# A nanobody against a Lachnospiraceae acetyltransferase

The target was a GNAT family acetyltransferase from Lachnospiraceae.

Target sequence: MITDHNLPLNYIKKENLTGSYQGMRFMFTKEEEGLLVYIWPEPYCFEKTEDAKKTAKLFDFSEEGKLAAIDWMNEQYQARKSEWQSAVDY

Starting nanobody, numbered sequentially: QVQLQESGGGLVQAGGSLRLSCAASGTTEIPFWSGWYRQAPGKEREFVATIILDGSTKYADSVKGRFTISRDNAKNTVYLQMNSLKPEDTAVYYCAVRPSPSSKYRYWGQGTQVTVSS

This is the structural model for those sequences.
């Protein structure tokens, strides 16, 4: 599961933070005082992935909002598991 | 090209309510990101509220609990319901959109005046 390890808000305040978890790519961004989080399947980076494959959700820009974002990402991972696992296997 | 038309501004007494509308034309697709900003004379434009395609929202602290952003996808229109208005809410209100997750540009409307008298 995804945890809050290496997801510092002080970094996200200044730069987008990207990562991956077992076939699911993600990006944390700061948008107007909100934490805007994107997820999409591997293998391409955000810029090369079709917008139709991206899912996004907006959270408070705070430690509580970050934890809520991580919970949402783990829920999305489990709910759409075949989508992420297919990206890994190719 | 996306074109935005705000409406619903006007003069209202403190404690009153207004609903602003932002109709998008020049496209049939619902914008990924829609938002409201405001600018009072002599001040910088400030963020008010946003709604993204999945329905999630974020509000500036100064308007939380009083303002509600919503969207009617059939009309491609975004609303700002403003309740419990204060003189400090007096400003030109602008709507803005980002058409897609990869878009870097916001498209802006021309603005609508909201004046709250005490």
């Amino acid at each position: 599961m995804i945890t809050d390890h290496n997801l510092p808000l002080n970094y996200i305040k200044k730069e987008n933070l990207t990562g991956s978890y077992q076939g699911m790519r993600f990006m944390f961004t700061k948008e107007e005082e909100g934490l805007l989080v994107y997820i999409w399947p591997e293998p391409y980076c955000f810029e090369k992935t079709e917008d139709a494959k991206k899912t996004a959700k907006l959270f408070d820009f705070s430690e509580e909002g970050k934890l809520a974002a991580i919970d949402w990402m783990n829920e999305q991972y489990q709910a759409r598991k075949s989508e992420w696992q297919s990206a890994v296997d190719y | 090209q996306v074109q935005l038309q705000e409406s619903g501004g006007g003069l209202v007494q403190a404690g009153g309510s207004l609903r602003l509308s932002c109709a998008a034309s020049g496209t049939t697709e619902i914008p990924f990101w829609s938002g409201w900003y405001r600018q009072a004379p002599g001040k910088e434009r400030e963020f008010v509220a946003t709604i993204i395609l999945d329905g999630s929202t974020k509000y500036a602290d100064s308007v939380k609990g009083r303002f509600t952003i919503s969207r009617d996808n059939a009309k491609n229109t975004v609303y700002l319901q403003m309740n419990s208005l204060k003189p400090e809410d007096t400003a030109v209100y602008y709507c803005a959109v980002r058409p897609s997750p990869s878009s870097k540009y916001r498209y802006w409307g021309q603005g609508t005046q909201v004046t709250v008298s005490s």

All structures and binding outcomes here were computed, and none was checked by experiment.

## CDR2 and the target strand around Leu58

Trial 1 made the replacement p.Ile52Leu in the binder's CDR2, where isoleucine had packed against target Ala56, Lys57 and Leu58. It was predicted to diminish binding and was dropped. Leucine kept those contacts and reached target Leu36, but binder Ser56 stopped packing against target Leu58. Moving the side chain's branch point probably disturbed a close fit.

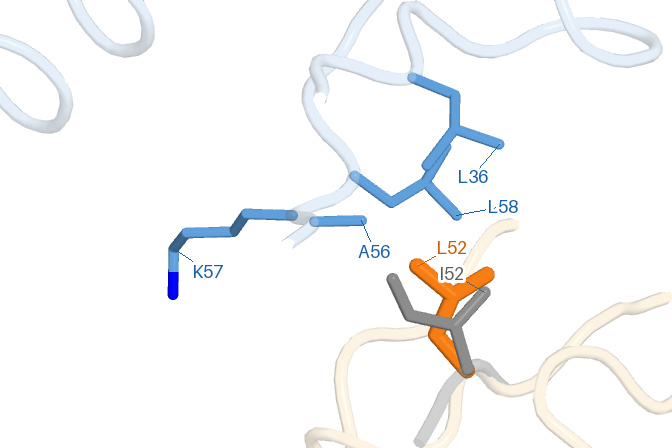
The p.Ile52Leu replacement beside target Leu36, Ala56, Lys57 and Leu58, with the old side chain gray, the new one orange and the target blue. Throughout, dashed lines are the polar contacts of just the one model drawn; the text counts only contacts that most of the models share.

Trial 2 combined p.Asp54Asn and p.Lys58Asn in CDR2 with p.Ser102Thr in CDR3. Asp54 had formed a salt bridge with target Lys57. Lys58 had formed one with target Asp60 and lain against Glu33, Gly34 and Leu58, while Ser102 had hydrogen-bonded to target Asp51.

The set was predicted to improve binding and became the best design so far. Asn54 and Asn58 hydrogen-bonded to the target backbone at Ala56 and Gly34, respectively, and Thr102 rested on target Phe46. Exposed salt bridges often contribute little, so the exchange may have been cheap, though no single replacement could be credited.

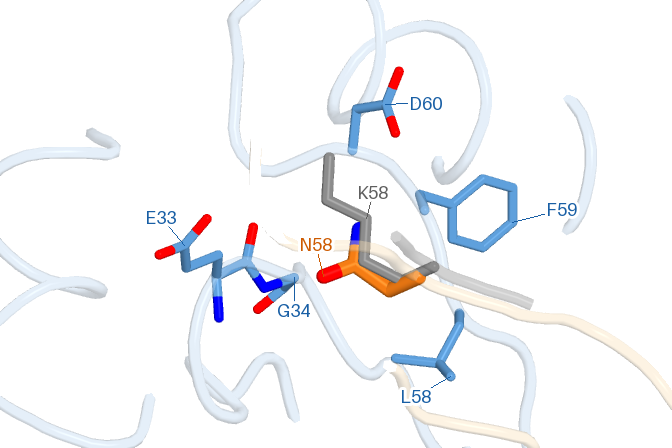
The p.Lys58Asn replacement with target Glu33, Gly34, Leu58, Phe59 and Asp60.

Trial 3 paired p.Thr50Arg with p.Ile52Met. Thr50 had only grazed target Leu58, while Ile52 lay along target residues 56 to 58. By the model, this variant was much less likely to bind. It had no reliable pose, so crowding by the two longer side chains was only a guess.

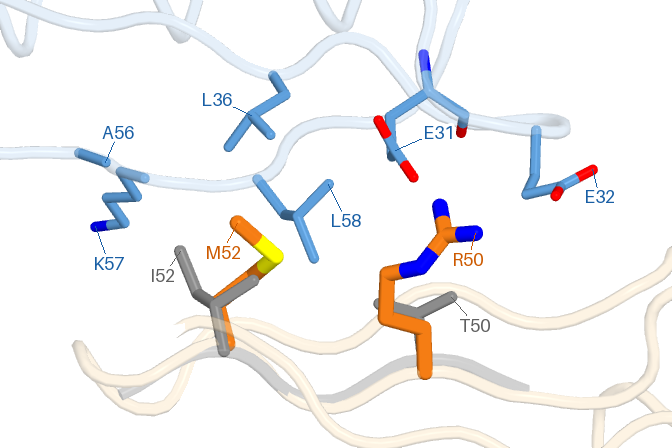
The p.Thr50Arg and p.Ile52Met variant laid onto the earlier pose, near target Glu31, Glu32, Leu36 and Ala56 to Leu58.

## CDR1 and the contacts on either side

Trial 4 introduced p.Trp33Met and p.Ser34Met in CDR1. Trp33 had packed against and hydrogen-bonded to target Glu31, whereas Ser34 had no stable partner. The pair was predicted to boost binding and was carried forward. Met33 merely brushed target Leu36 and Met34 made no lasting contact, so the contacts did not explain the gain.

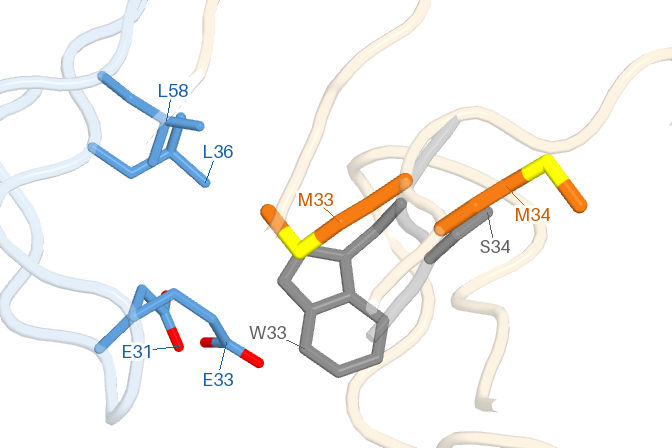
The p.Trp33Met and p.Ser34Met replacements with target Glu31, Glu33, Leu36 and Leu58.

Trial 5 brought together p.Ser56Trp, p.Asn58Ile and p.Ser100Tyr. In the best design so far, Ser56 hydrogen-bonded to the backbone of target Leu58, Asn58 packed against that residue, and Ser100 lightly touched target Asp51.

The set was predicted to be severely damaging. Trp56 lay on target Lys57 and Leu58, Ile58 lay on Gly34 and Leu58, and Tyr100 added little. The backbone hydrogen bond disappeared, as did binder Pro101's contact with target Lys54. Extra hydrophobic bulk apparently could not make up for them.

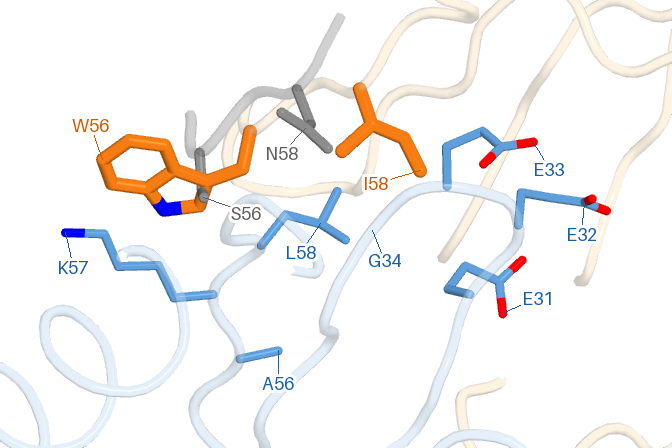
The p.Ser56Trp and p.Asn58Ile replacements with target Glu31 to Gly34 and Ala56 to Leu58.

Trial 6 joined p.Ser56Thr, at the serine bonded to target Leu58's backbone, with p.Arg106Tyr, at a CDR3 arginine just reaching target Glu31. They were predicted to impair binding sharply, and the model found no trustworthy pose. Removing a positive charge near the target's glutamates may have hurt, as may branching at binder position 56.

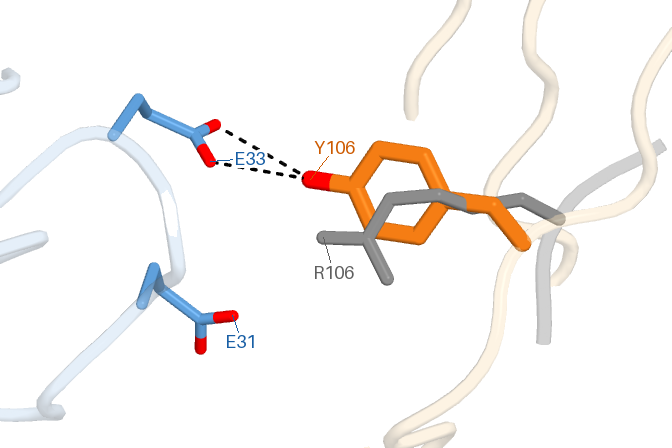
The p.Arg106Tyr replacement with target Glu31 and Glu33.

## CDR3 and the target's Glu31, Tyr38 and Phe46

Trial 7 tested p.Lys104Arg at a CDR3 position with no consistent target contact. It was predicted to be tolerated, without improving on the best design so far, and was not kept. Arginine found no partner either, suggesting that this position lay outside the interface.

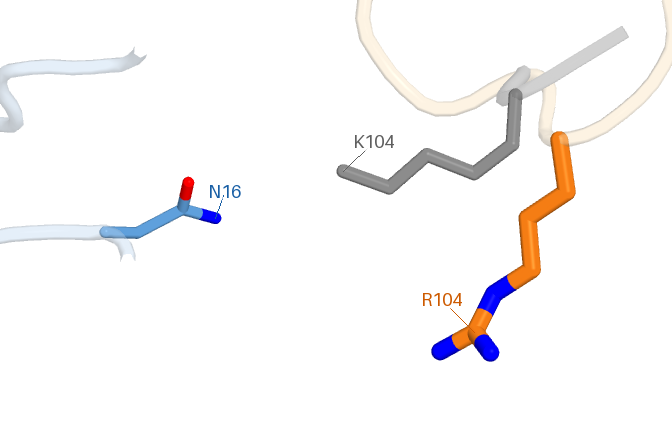
The p.Lys104Arg replacement with target Asn16.

Trial 8 combined p.Arg98Lys, p.Thr102Leu and p.Lys104Glu. Arg98 had formed a salt bridge with target Glu31 and a hydrogen bond with Tyr38, Thr102 had packed on target Phe46, and Lys104 had been free.

Predicted binding was essentially unchanged, and the set was left behind. Lys98 kept the salt bridge but lost the hydrogen bond, Leu102 touched target Phe46 and Glu47, and Glu104 stayed unengaged. Binder Ser100 gained a hydrogen bond to target Asp51, while binder Phe32 lost target Leu36. Gains and losses may have cancelled.

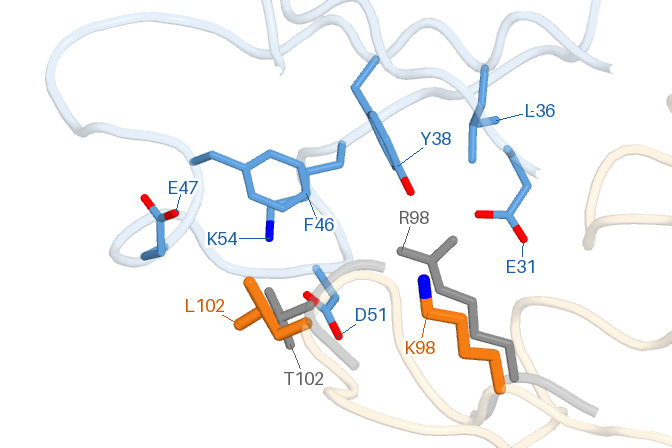
The p.Arg98Lys and p.Thr102Leu replacements with target Glu31, Tyr38, Phe46, Glu47 and Asp51.

## The hydrophobic patch and its acidic rim

Trial 9 made p.Phe32Val and p.Lys104His. Phe32 in CDR1 had covered target Leu36, Tyr38 and Ala56, while Lys104 had no regular contact. Binding was predicted to diminish greatly, and no dependable pose emerged. Since position 104 had accepted other residues, the likelier cause was valine being too small to cover the patch.

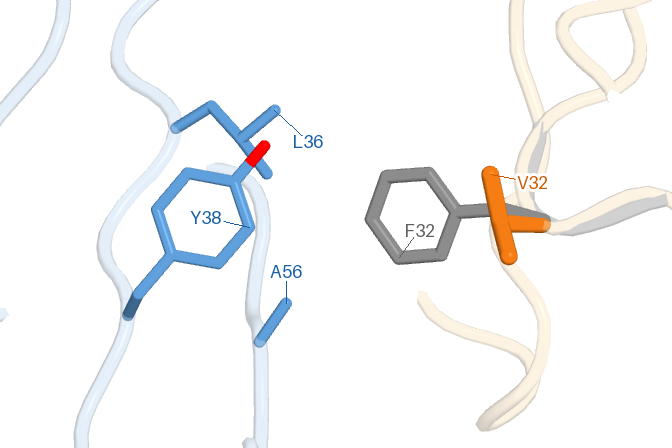
The p.Phe32Val variant laid onto the earlier pose, with target Leu36, Tyr38 and Ala56.

Trial 10 paired p.Ile52Phe with p.Thr102Asn, changing the residues that sat on target 56 to 58 and on target Phe46. This was predicted to be very damaging. Phe52 touched only target Leu36 and Ala56, and Asn102 left Phe46 to hydrogen-bond with target Lys54 and the Glu47 backbone. Binder framework residues Tyr37 and Phe47 stopped packing on target Glu32, and binder Asp61 approached the like-charged target Asp60. The larger ring may have shifted the whole nanobody.

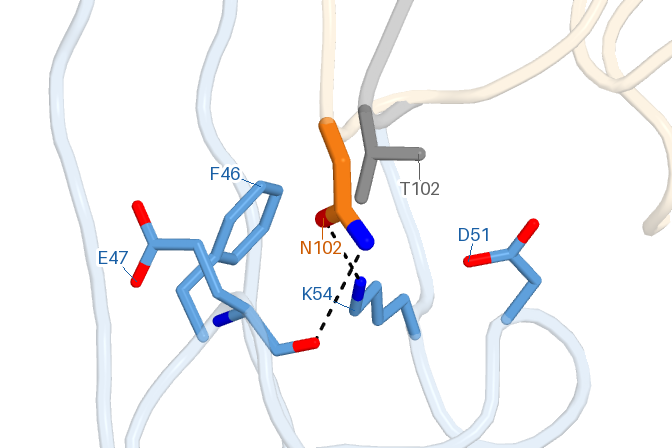
The p.Thr102Asn replacement with target Phe46, Glu47, Asp51 and Lys54.

Trial 11 comprised p.Met33Val, p.Thr50Lys and p.Arg106Lys. The old residues had made only glancing contacts, with target Leu36, Leu58 and Glu31 respectively. The model rated the variant far less likely to bind. Val33 lost contact, though Lys50 formed salt bridges with target Glu31 and Glu32, and Lys106 with Glu32. Meanwhile binder Phe32 slipped off target Leu36, and binder Pro101 off Tyr38. The new charge pairs perhaps came at the expense of packing.

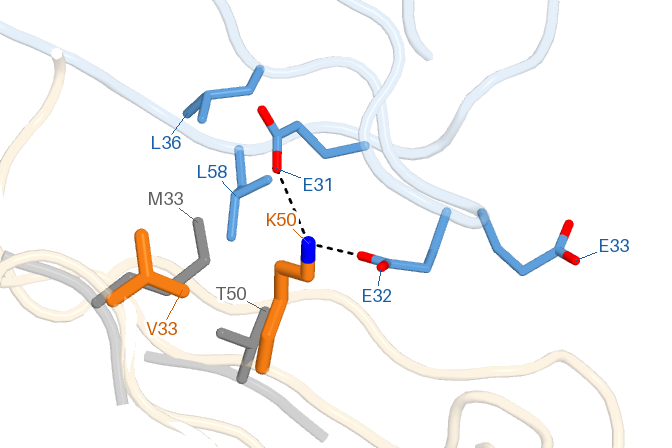
The p.Met33Val and p.Thr50Lys replacements with target Glu31 to Glu33, Leu36 and Leu58.

Trial 12 tried p.Ile52Thr alone, at the isoleucine spanning target Ala56, Lys57 and Leu58. It was predicted to impair binding heavily. Threonine reached only Leu58. It branches as isoleucine does but is shorter and polar, so this site seemed to need size and hydrophobicity as well as shape.

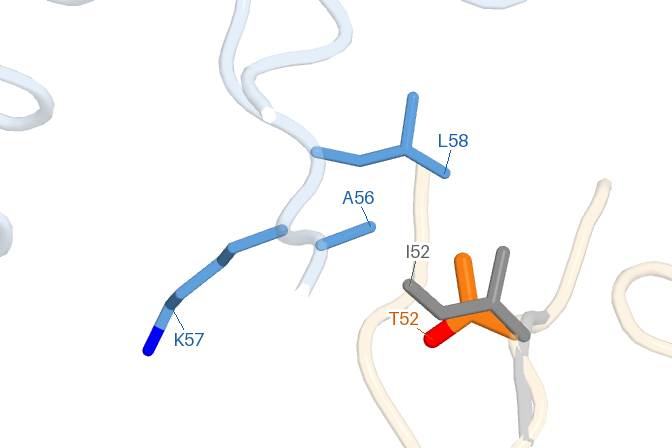
The p.Ile52Thr replacement with target Ala56, Lys57 and Leu58.

## The CDR2 hairpin and its neighbours

Trial 13 combined p.Ser56Thr, p.Asn58Val and p.Thr102Val. Ser56 had bonded to target Leu58's backbone, Asn58 had packed on Leu58, and Thr102 on target Phe46. Predicted binding diminished steeply. Thr56 kept the hydrogen bond, Val58 touched target Glu33, Gly34 and Leu58, and Val102 stayed on Phe46. Binder Ser100 bonded to target Asp51, while binder Pro101 lost target Lys54. These modest shifts did not account for so large a drop.

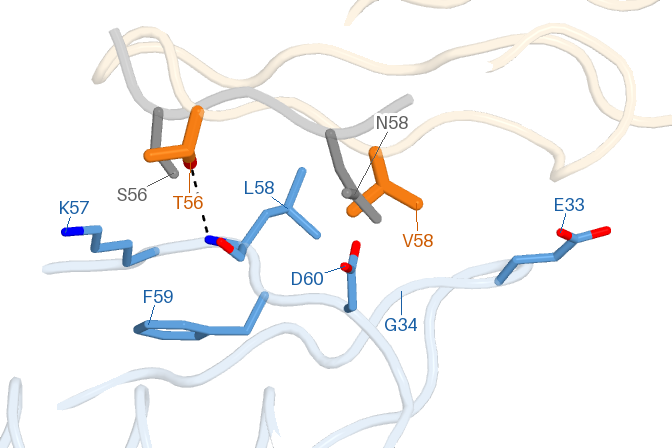
The p.Ser56Thr and p.Asn58Val replacements with target Glu33, Gly34 and Lys57 to Asp60.

Trial 14 made p.Phe32Ile, p.Thr57Glu and p.Arg98Gly. Phe32 had covered the patch around target Tyr38, Thr57 had skimmed target Leu58, and Arg98 had held target Glu31 and Tyr38. The set was predicted to be highly damaging and gave no credible pose. Two apparent anchors had probably been removed at once.

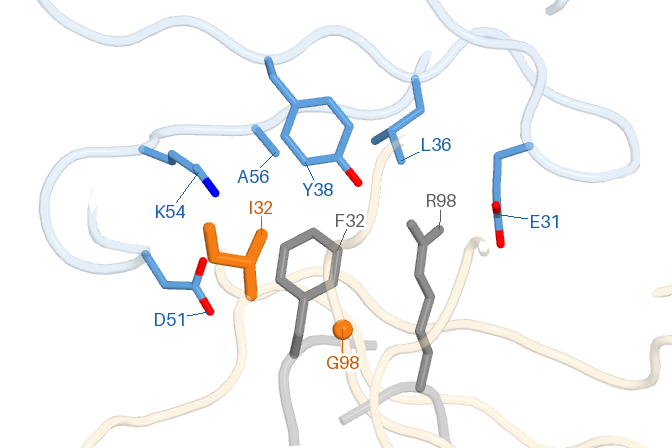
The p.Phe32Ile and p.Arg98Gly replacements with target Glu31, Leu36, Tyr38 and Ala56.

Trial 15 paired p.Thr57Ile, at the fringe of target Leu58, with p.Arg98Thr, at the partner of target Glu31 and Tyr38. Binding was predicted to be strongly impaired. Ile57 remained marginal, Thr98 had no partner, and binder Phe32 and Pro101 lost target Leu36 and Lys54, respectively. Given that lysine had been tolerated at 98, losing the long, positive side chain was the probable cause.

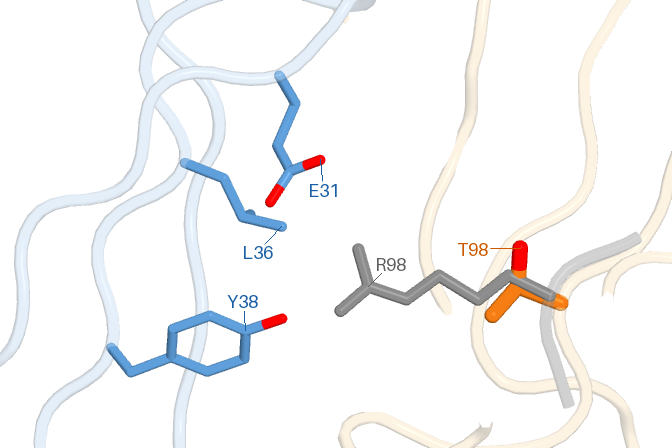
The p.Arg98Thr replacement with target Glu31, Leu36 and Tyr38.

Trial 16 made p.Asn54Gly, removing a side chain that had hydrogen-bonded to the backbone of target Ala56. It was predicted to be advantageous and was kept. Glycine made no persistent contact, so any benefit was presumably indirect, perhaps from easing the CDR2 turn.

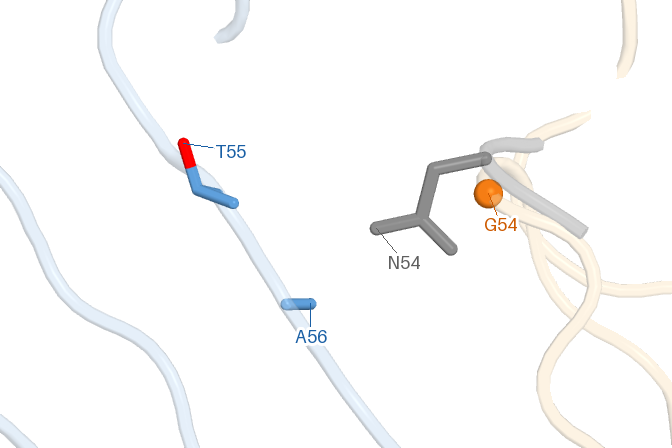
The p.Asn54Gly replacement with target Thr55 and Ala56.

## What this target wants from a binder

The best design overall came from trial 16 and carried p.Trp33Met, p.Ser34Met, p.Asp54Gly, p.Lys58Asn and p.Ser102Thr relative to the start. Its modelled interface was confident, and it was predicted to bind far better than the starting nanobody.

Final sequence: QVQLQESGGGLVQAGGSLRLSCAASGTTEIPFMMGWYRQAPGKEREFVATIILGGSTNYADSVKGRFTISRDNAKNTVYLQMNSLKPEDTAVYYCAVRPSPTSKYRYWGQGTQVTVSS

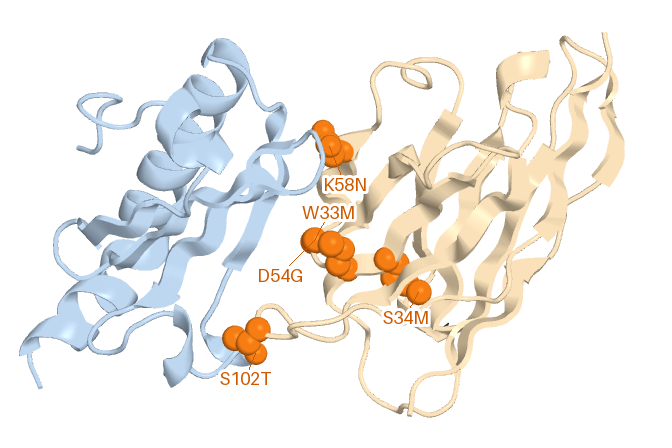
The final complex, with the target pale blue, the binder pale orange and the side chains differing from the start as orange spheres.

The predictions favored a closely fitted hydrophobic centre, with the binder's aromatic Phe32 on target Tyr38 and Ala56, and its Ile52 along target 56 to 58. Beside this, they favored glycine at binder 54 and small polar residues, Ser56 and Asn58, bonding to the target backbone at Leu58 and Gly34.

At the acidic rim, the model preferred a long positive residue at binder 98 facing target Glu31. Binder Arg106 paired with target Glu31 and Glu32, and framework Tyr37 and Phe47 packed on Glu32. Binder Pro101 lay on target Tyr38, Asp51 and Lys54, and threonine or leucine at binder 102 could cover target Phe46. The two CDR1 methionines were favored as a pair, while binder 104 seemed permissive.

The predictions argued most directly against replacing binder Ile52. From combined replacements only, they also discouraged shrinking binder Phe32 or Arg98, placing long cations at 50, enlarging Ser56 and making 58 hydrophobic. Extra salt bridges did not by themselves signal better predicted binding.